User: The target is a bacterial SCP2 domain-containing protein.

Target sequence: MSLEDITTEIRSKAQSMESNGKKVKIDLKDDGVIFIDASTNPPTVSNDDNDADVTLIISEENFEGLMDGSLNPQMAFMMGKLKIDGDMGLALKLGDLFD

Starting minibinder sequence: PSEPEIMMELFFERYEEFKKKGKKPKKDVLDLLVMIYIVLLHAPELEKKHPEKVEKVREIFKEVYEEYKDDDDKNVKKLLEFIEELLKKLQ

This is the structural model for those sequences.
């Protein structure tokens, strides 16, 4: 999937996300950034590289695996495919988007 | 082996790698503890199948808690509160 495709899917999922005033960044490395701002209702999603409360650092391919359920998040972390910088509690809440 | 068993073995491997460096990256260690806790929470059968390994995980939790309990870092304090709650359940 392209960055645009992934961003569109995340924007769709964010419609049901809690507007808790927090900011989440998904750093797809060379492929760009997905920035979720939950200070609005519904949360906004952009590709701007802004400061966030938590950043998930992961390749585009591995992130697609998280989104479709083919990659277990704890397995990805244990294997070093996923890095989390910032608030771990927010990172765990983000998992609810991939139900 | 099952996925939870694999993840528990990867946890031990990662923890030993951090120890070998002679200087443990505290955030990486604490994040690792959060992740193995989630694995244990969702795979209660590990306690029955591998009680010795699960006990080793508990001893690592206690060791790390004692190492960082006086740390002033806000993110460390948050993770230690989580670990402290787990240790209360273990008594």
């Amino acid at each position: 999937m392209s960055l645009e495709d992934i961003t569109t899917e995340i924007r769709s999922k964010a419609q049901s996300m809690e507007s808790n005033g927090k900011k989440v960044k998904i750093d797809l490395k060379d492929d760009g950034v997905i920035f979720i701002d939950a200070s609005t209702n519904p949360p906004t999603v952009s590709n701007d590289d802004n400061d966030a409360d938590v950043t998930l650092i992961i390749s585009e391919e591995n992130f697609e695996g998280l989104m479709d359920g083919s990659l277990n998040p704890q397995m990805a972390f244990m294997m070093g495919k996923l890095k989390i910088d910032g608030d771990m509690g927010l990172a765990l809440k983000l998992g609810d988007l991939f139900d | 082996p099952s996925e939870p068993e694999i993840m528990m073995e990867l946890f031990f491997e990662r923890y030993e790698e951090f120890k070998k460096k002679g200087k443990k990256p505290k955030k990486d260690v604490l994040d690792l503890l959060v992740m193995i806790y989630i694995v244990l929470l969702h795979a209660p059968e590990l306690e029955k199948k591998h009680p010795e390994k699960v006990e080793k995980v508990r001893e690592i939790f206690k060791e790390v808690y004692e190492e960082y309990k006086d740390d002033d870092d806000k993110n460390v304090k948050k993770l230690l509160e989580f670990i402290e709650e787990l240790l209360k359940k273990l008594q």

All structures and binding outcomes here are computed by a model rather than measured.

The first round makes the binder edits M7→R, K27→N and M35→L. M7 rests on target Q74 and M75, K27 grazes target I84 and G86, and M35 lies against target Q74, F77 and M88. Should this set go into affinity maturation?

Reply: No; it is predicted to undermine binding severely. The variant has no reliable placement on the target, so its contacts are unknown and no single edit can be blamed. The starting design remains the reference, the best design so far, on which each round builds.

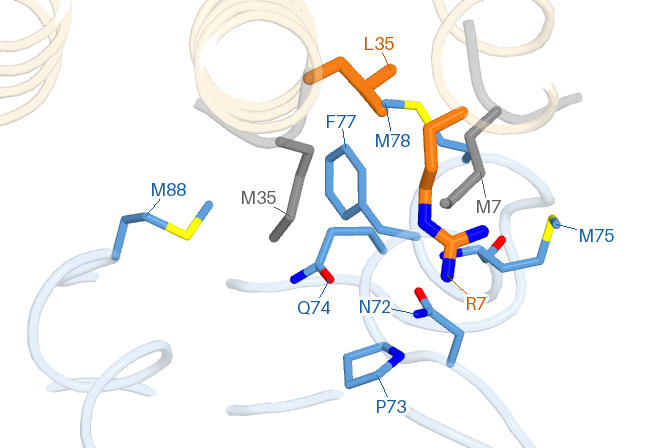
M7→R and M35→L are laid onto the earlier pose, with old side chains gray, new ones orange, and target residues, including Q74, M75 and F77, blue. Only one of the repeated predictions is pictured each time, with dashes for its possible hydrogen bonds; some don't hold up in repeat predictions, and the text doesn't count them.

User: Is M35→Y alone a gain or a loss? It replaces the helix 2 methionine that meets target Q74, F77 and M88.

Reply: A large predicted loss. Again the model cannot settle on a bound arrangement. A rigid aromatic ring may not fit where the flexible methionine does.

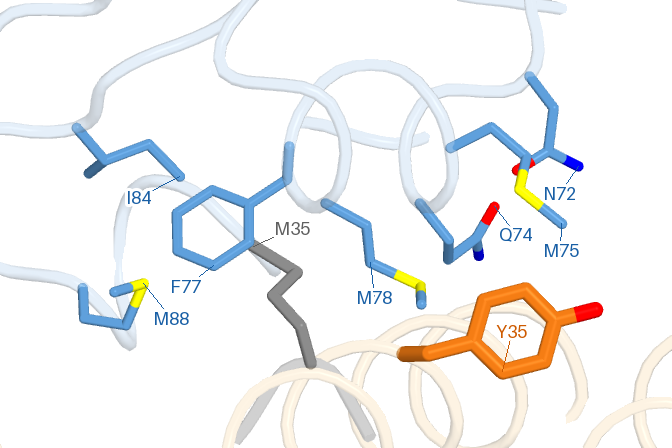
Binder M35→Y is shown with target residues including Q74, F77 and M88.

User: Does M35→Q, at that same site against target Q74, F77 and M88, damage the interface?

Reply: No, predicted binding holds. Glutamine keeps all three contacts and adds a hydrogen bond to target Q74, while binder M7 reaches target N72. Its unbranched chain resembles methionine in length, which suggests that shape matters here. With no clear gain, the reference keeps M35.

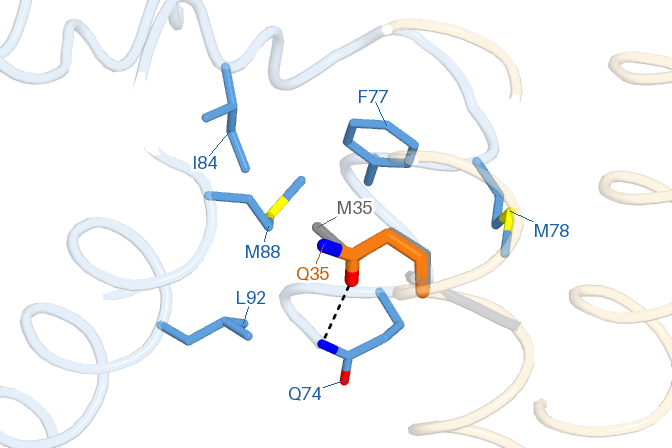
Binder M35→Q is shown with target residues including Q74, F77 and M88.

User: Binder D31, also in helix 2, sits against target F77 and M88. Report the expected outcome of D31→P.

Reply: Binding is expected to be greatly impaired relative to the reference. Proline touches the same residues, and binder L79 gains contact with target M88, so the contacts do not explain the drop. Proline lacks a backbone amide hydrogen and may disturb the helix.

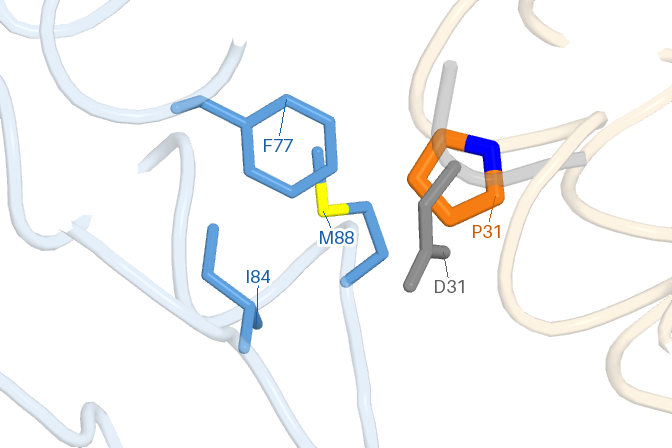
Binder D31→P appears beside target F77, I84 and M88.

User: Binder K21 lies in a loop and has no lasting contact with the target. Should K21→M go into affinity maturation?

Reply: Yes; it is predicted to boost binding, and this variant becomes the reference. Methionine makes no lasting target contact either, so the interface offers no explanation. An indirect effect on the loop is possible.

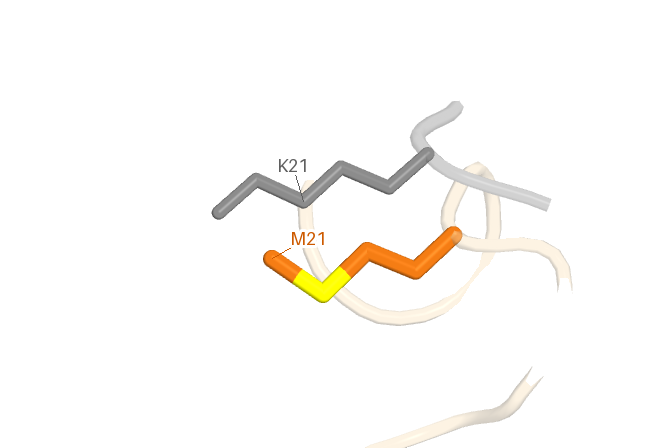
Binder K21→M is shown with no target residue close enough to draw.

User: In helix 1, binder F11 leans on target M78. Is F11→W a gain or a loss?

Reply: A predicted gain, so W11 joins M21 in the reference. Tryptophan only brushes target M78, but the binder shifts. Its E3 gains a hydrogen bond to target N72, its L30 meets target M88, and its V34 meets target F77. Binder R14 and K27 lose their hydrogen bonds to the backbone of target M78 and G86, respectively. The benefit may come from the new seating more than from tryptophan's own contact.

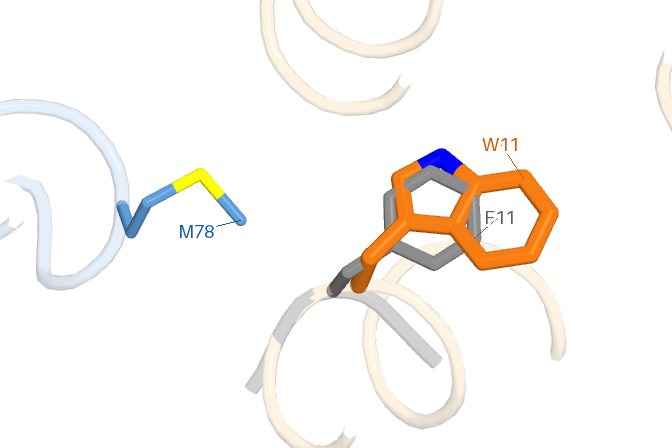
Binder F11→W appears beside target M78.

User: Binder I38 in helix 2 now contacts target Q74, F77 and M78. Does I38→F damage the interface?

Reply: No, binding is expected to hold. Phenylalanine keeps those partners and also reaches target L92. The site seems to have room for a larger hydrophobic group without rewarding it, and I38 stays.

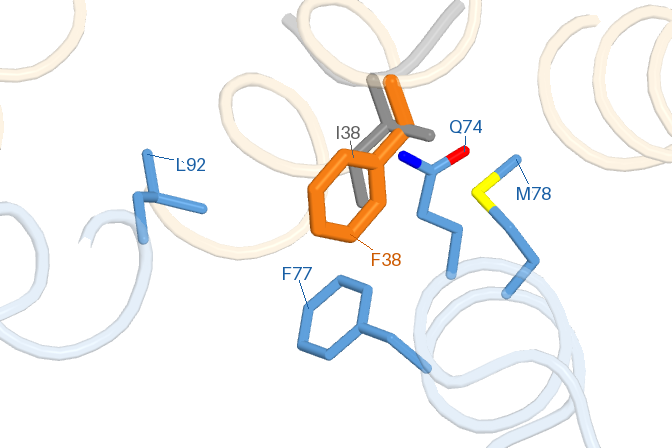
Binder I38→F is shown with target Q74, F77, M78 and L92.

User: In this reference, binder M35 rests on target F77 and M78. Report the expected outcome of M35→V.

Reply: Predicted binding is severely impaired relative to the reference, and no dependable pose emerges. Valine is short and branches next to the backbone. Together with tyrosine and glutamine, it suggests that this site needs reach and flexibility, and that hydrophobicity alone is insufficient.

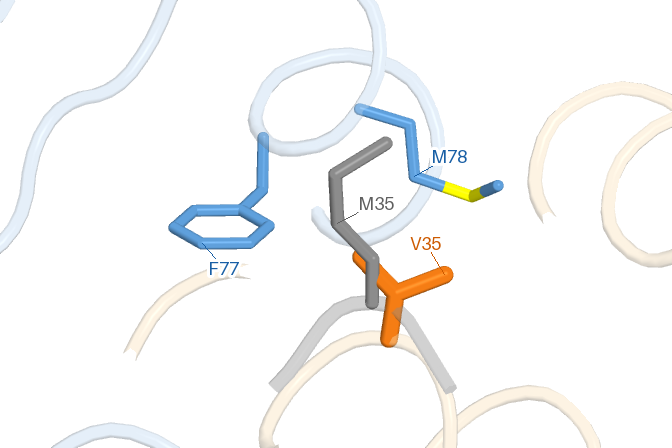
Binder M35→V appears beside target F77 and M78.

User: This round combines L30→E, Y37→F and I38→T in helix 2. L30 touches target M88, Y37 touches target L92, and I38 touches target Q74, F77 and M78. Should the set be carried forward?

Reply: No; it is predicted to weaken binding. E30 only skims target M88, F37 keeps target L92, and T38 loses target F77, although binder K27 and V34 pick up target M88. Poorer hydrophobic coverage of F77 is a plausible cause, but this round cannot separate the edits.

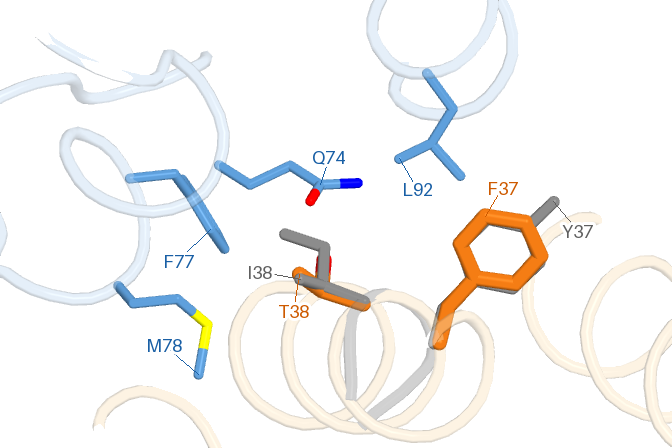
Binder I38→T and Y37→F are shown with target Q74, F77, M78 and L92.

User: Binder K27 hydrogen-bonds to the backbone of target I84, Y37 lies on target L92, and K78 in helix 4 grazes target G89. Are K27→Y, Y37→M and K78→N together a gain or a loss?

Reply: A large computed loss. M37 still meets target L92, but Y27 and N78 have no stable target partners. Binder F82 loses target G89 and L92, while binder L10 gains target M79 and V34 gains target M88. The missing lysine bond and F82 packing may both contribute, though no edit is isolated.

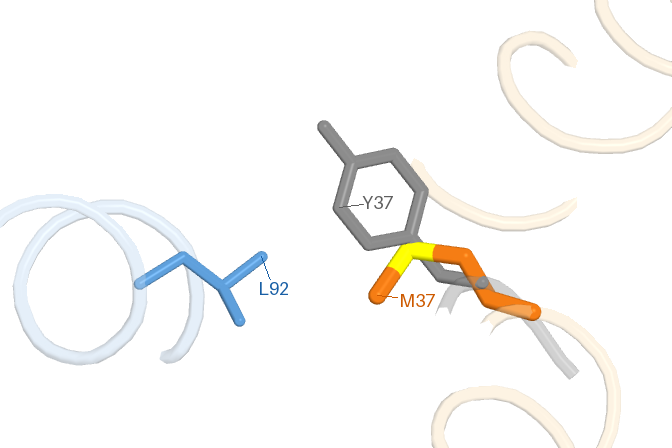
Binder Y37→M appears beside target L92.

User: Binder E3 in helix 1 hydrogen-bonds to target N72 and rests against target M75. Does E3→N damage the interface?

Reply: No, modelled binding holds. Asparagine keeps the M75 contact but drops the hydrogen bond, so neither that bond nor the negative charge seems essential. The reference retains E3.

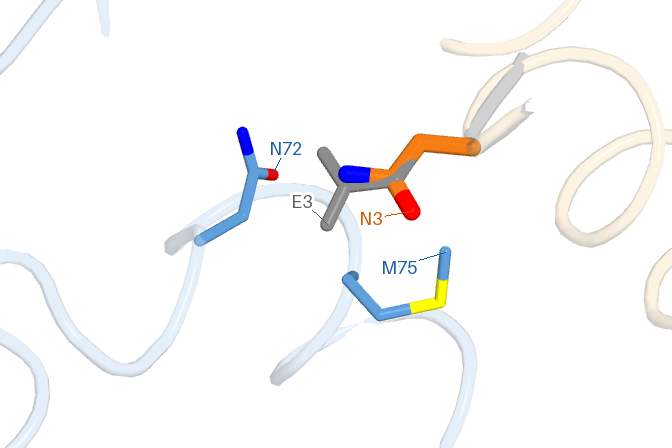
Binder E3→N is shown with target N72 and M75.

User: Report the expected outcome of K27→F alone, replacing the helix 2 lysine that bonds to the backbone of target I84.

Reply: Binding is expected to fall far below the reference. F27 makes no sustained target contact, and the binder shifts. Its W11 and R14 engage target M78, but its E3 loses the bond to target N72, M7 leaves target M78, and L30 leaves target M88. Lysine may help position the binder through a hydrogen bond that a phenyl ring cannot donate.

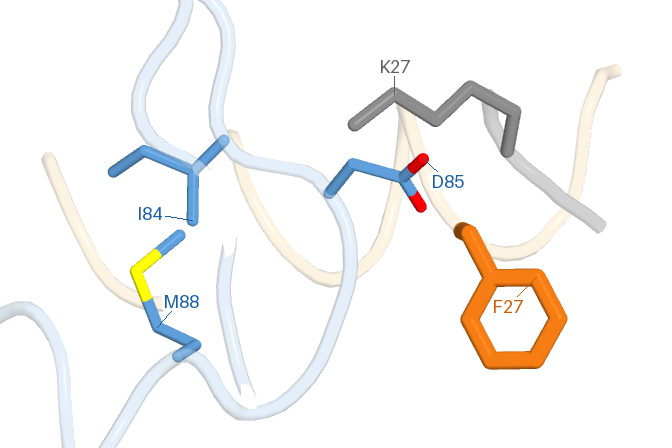
Binder K27→F is shown with target I84, D85 and M88.

User: Binder L30 sits against target M88. Should L30→E on its own go into affinity maturation?

Reply: It is optional; predicted binding is about the same, and L30 stays. Glutamate still contacts M88, perhaps through its methylene groups, and binder K27 now touches it too. The earlier loss with L30→E therefore probably involves Y37→F, I38→T or the combination.

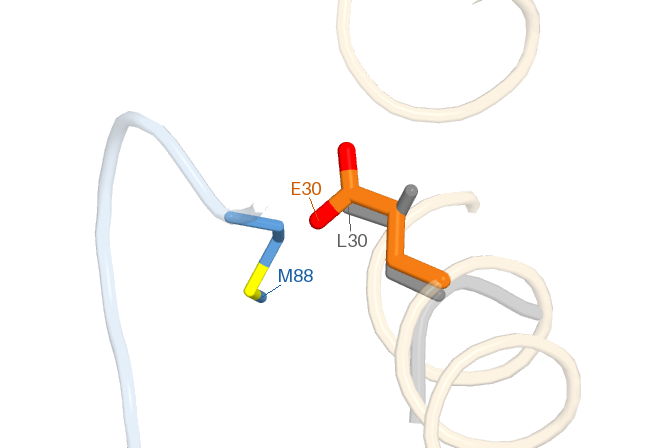
Binder L30→E appears beside target M88.

User: In helix 4, binder N75 hydrogen-bonds to the backbone of target G86 and M88 and also nestles against M88. Is N75→H a gain or a loss?

Reply: A predicted loss. Histidine touches target G86 and D87 but makes neither hydrogen bond, while binder V34 gains target M88. The compact asparagine amide probably matches this stretch of backbone in a way the ring cannot.

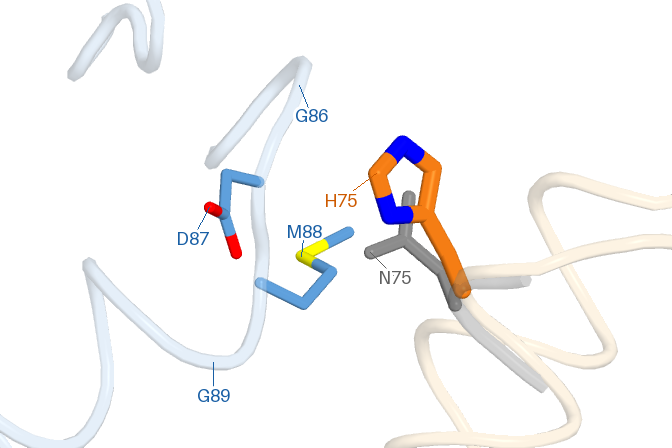
Binder N75→H is shown with target G86, D87, M88 and G89.

User: Does E3→F damage the interface? The binder's glutamate bonds to target N72 and touches target M75.

Reply: Yes, predicted binding suffers badly. Phenylalanine contacts both residues without the hydrogen bond. Asparagine loses that bond at no evident cost, so the likelier problem is a bulky, nonpolar ring at a site suited to polar side chains.

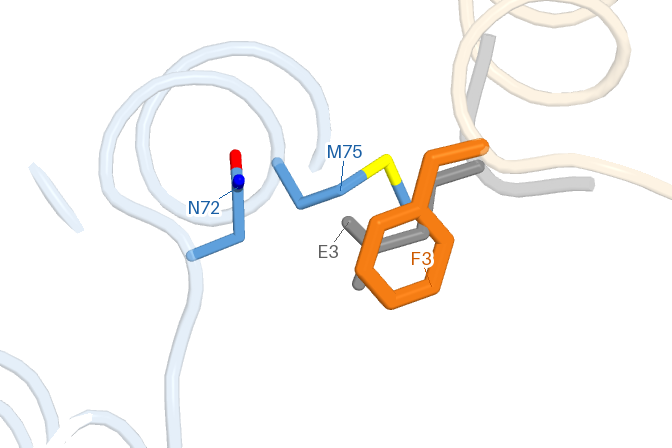
Binder E3→F appears beside target N72 and M75.

User: Binder M7 lies against target Q74, M75 and M78, M35 meets target F77 and M78, and K78 brushes target G89. Report the expected outcome of M7→Y, M35→W and K78→S together.

Reply: Computed binding is greatly impaired relative to the reference, with no trustworthy pose from which to read contacts. Trouble with tryptophan would fit the tyrosine result at binder position 35, but the other edits may contribute.

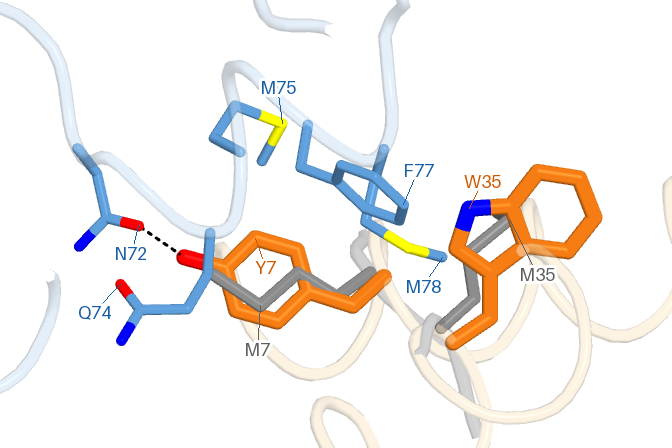
Binder M7→Y and M35→W are shown with target residues including Q74, M75, F77 and M78.

User: Binder K27 bonds to the backbone of target I84. In helix 4, L79 contacts target M88, and F82 covers target G89 and L92. Should K27→S, L79→K and F82→Y be carried forward?

Reply: No; they are predicted to undermine binding severely, and the model cannot place the variant with confidence. Serine may be too short for the backbone bond, while the other edits bring charge and polarity to a hydrophobic patch. Their separate effects are unknown.

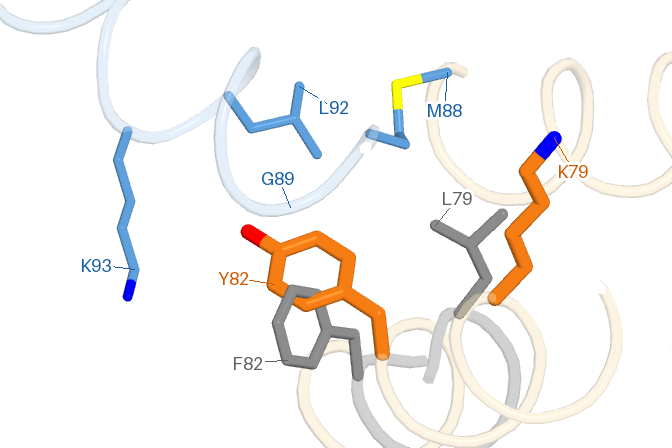
Binder F82→Y and L79→K are shown with target M88, G89, L92 and K93.

User: Binder W11 lightly touches target M78, E17 in helix 1 has no lasting target contact, and K78 grazes target G89. Are W11→F, E17→K and K78→T together a gain or a loss?

Reply: A predicted gain, and this variant becomes the reference. F11 and T78 make the same marginal contacts as their predecessors, and K17 has no steady partner on the target. The contacts do not explain the gain, and no single edit can take the credit. Tryptophan does appear dispensable in this combination.

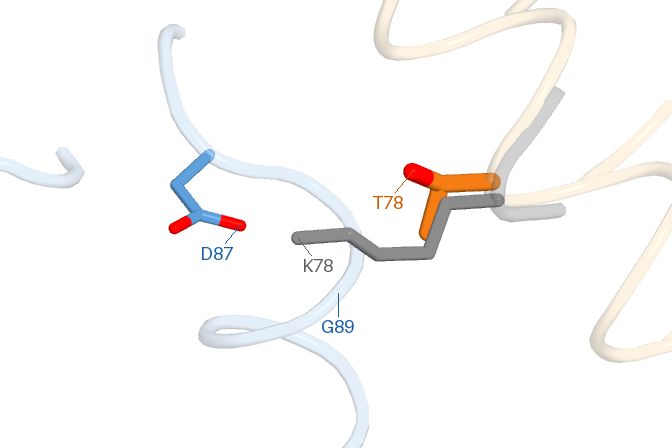
Binder K78→T appears beside target D87 and G89.

User: Which design is best overall?

Reply: That latest reference, which has a confidently modelled interface and is predicted to bind far better than the start. It carries E17→K, K21→M and K78→T, with position 11 back to phenylalanine.

Final sequence: PSEPEIMMELFFERYEKFKKMGKKPKKDVLDLLVMIYIVLLHAPELEKKHPEKVEKVREIFKEVYEEYKDDDDKNVKTLLEFIEELLKKLQ

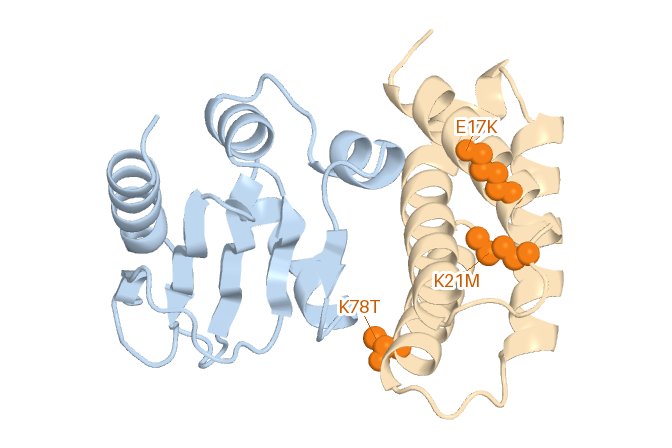
The final complex is shown with the target pale blue, the binder pale orange, and side chains that differ from the start as orange spheres.

User: What does this target want from a binder?

Reply: The predictions favor hydrophobic coverage of target M75, F77, M78, M88 and L92. The binder supplies it through I6, M7 and L10 in helix 1, L30, V34, M35, Y37 and I38 in helix 2, and L79 and F82 in helix 4. Around this patch, they favor binder K27 and N75, which hydrogen-bond to the target backbone at I84, G86 and M88. Binder H42 also bonds to target Q74, though no edit tests it.

On the binder, position 35 does best with a slender, flexible chain such as methionine or glutamine, and position 3 with a polar one such as glutamate or asparagine. Position 38 accepts isoleucine or phenylalanine, and position 30 accepts leucine or glutamate. M21 is favored too, as is the combination of F11, K17 and T78, despite little direct contact.

The predictions argue against aromatic rings at binder positions 3, 27 and 35, valine at 35, proline at 31 and histidine at 75.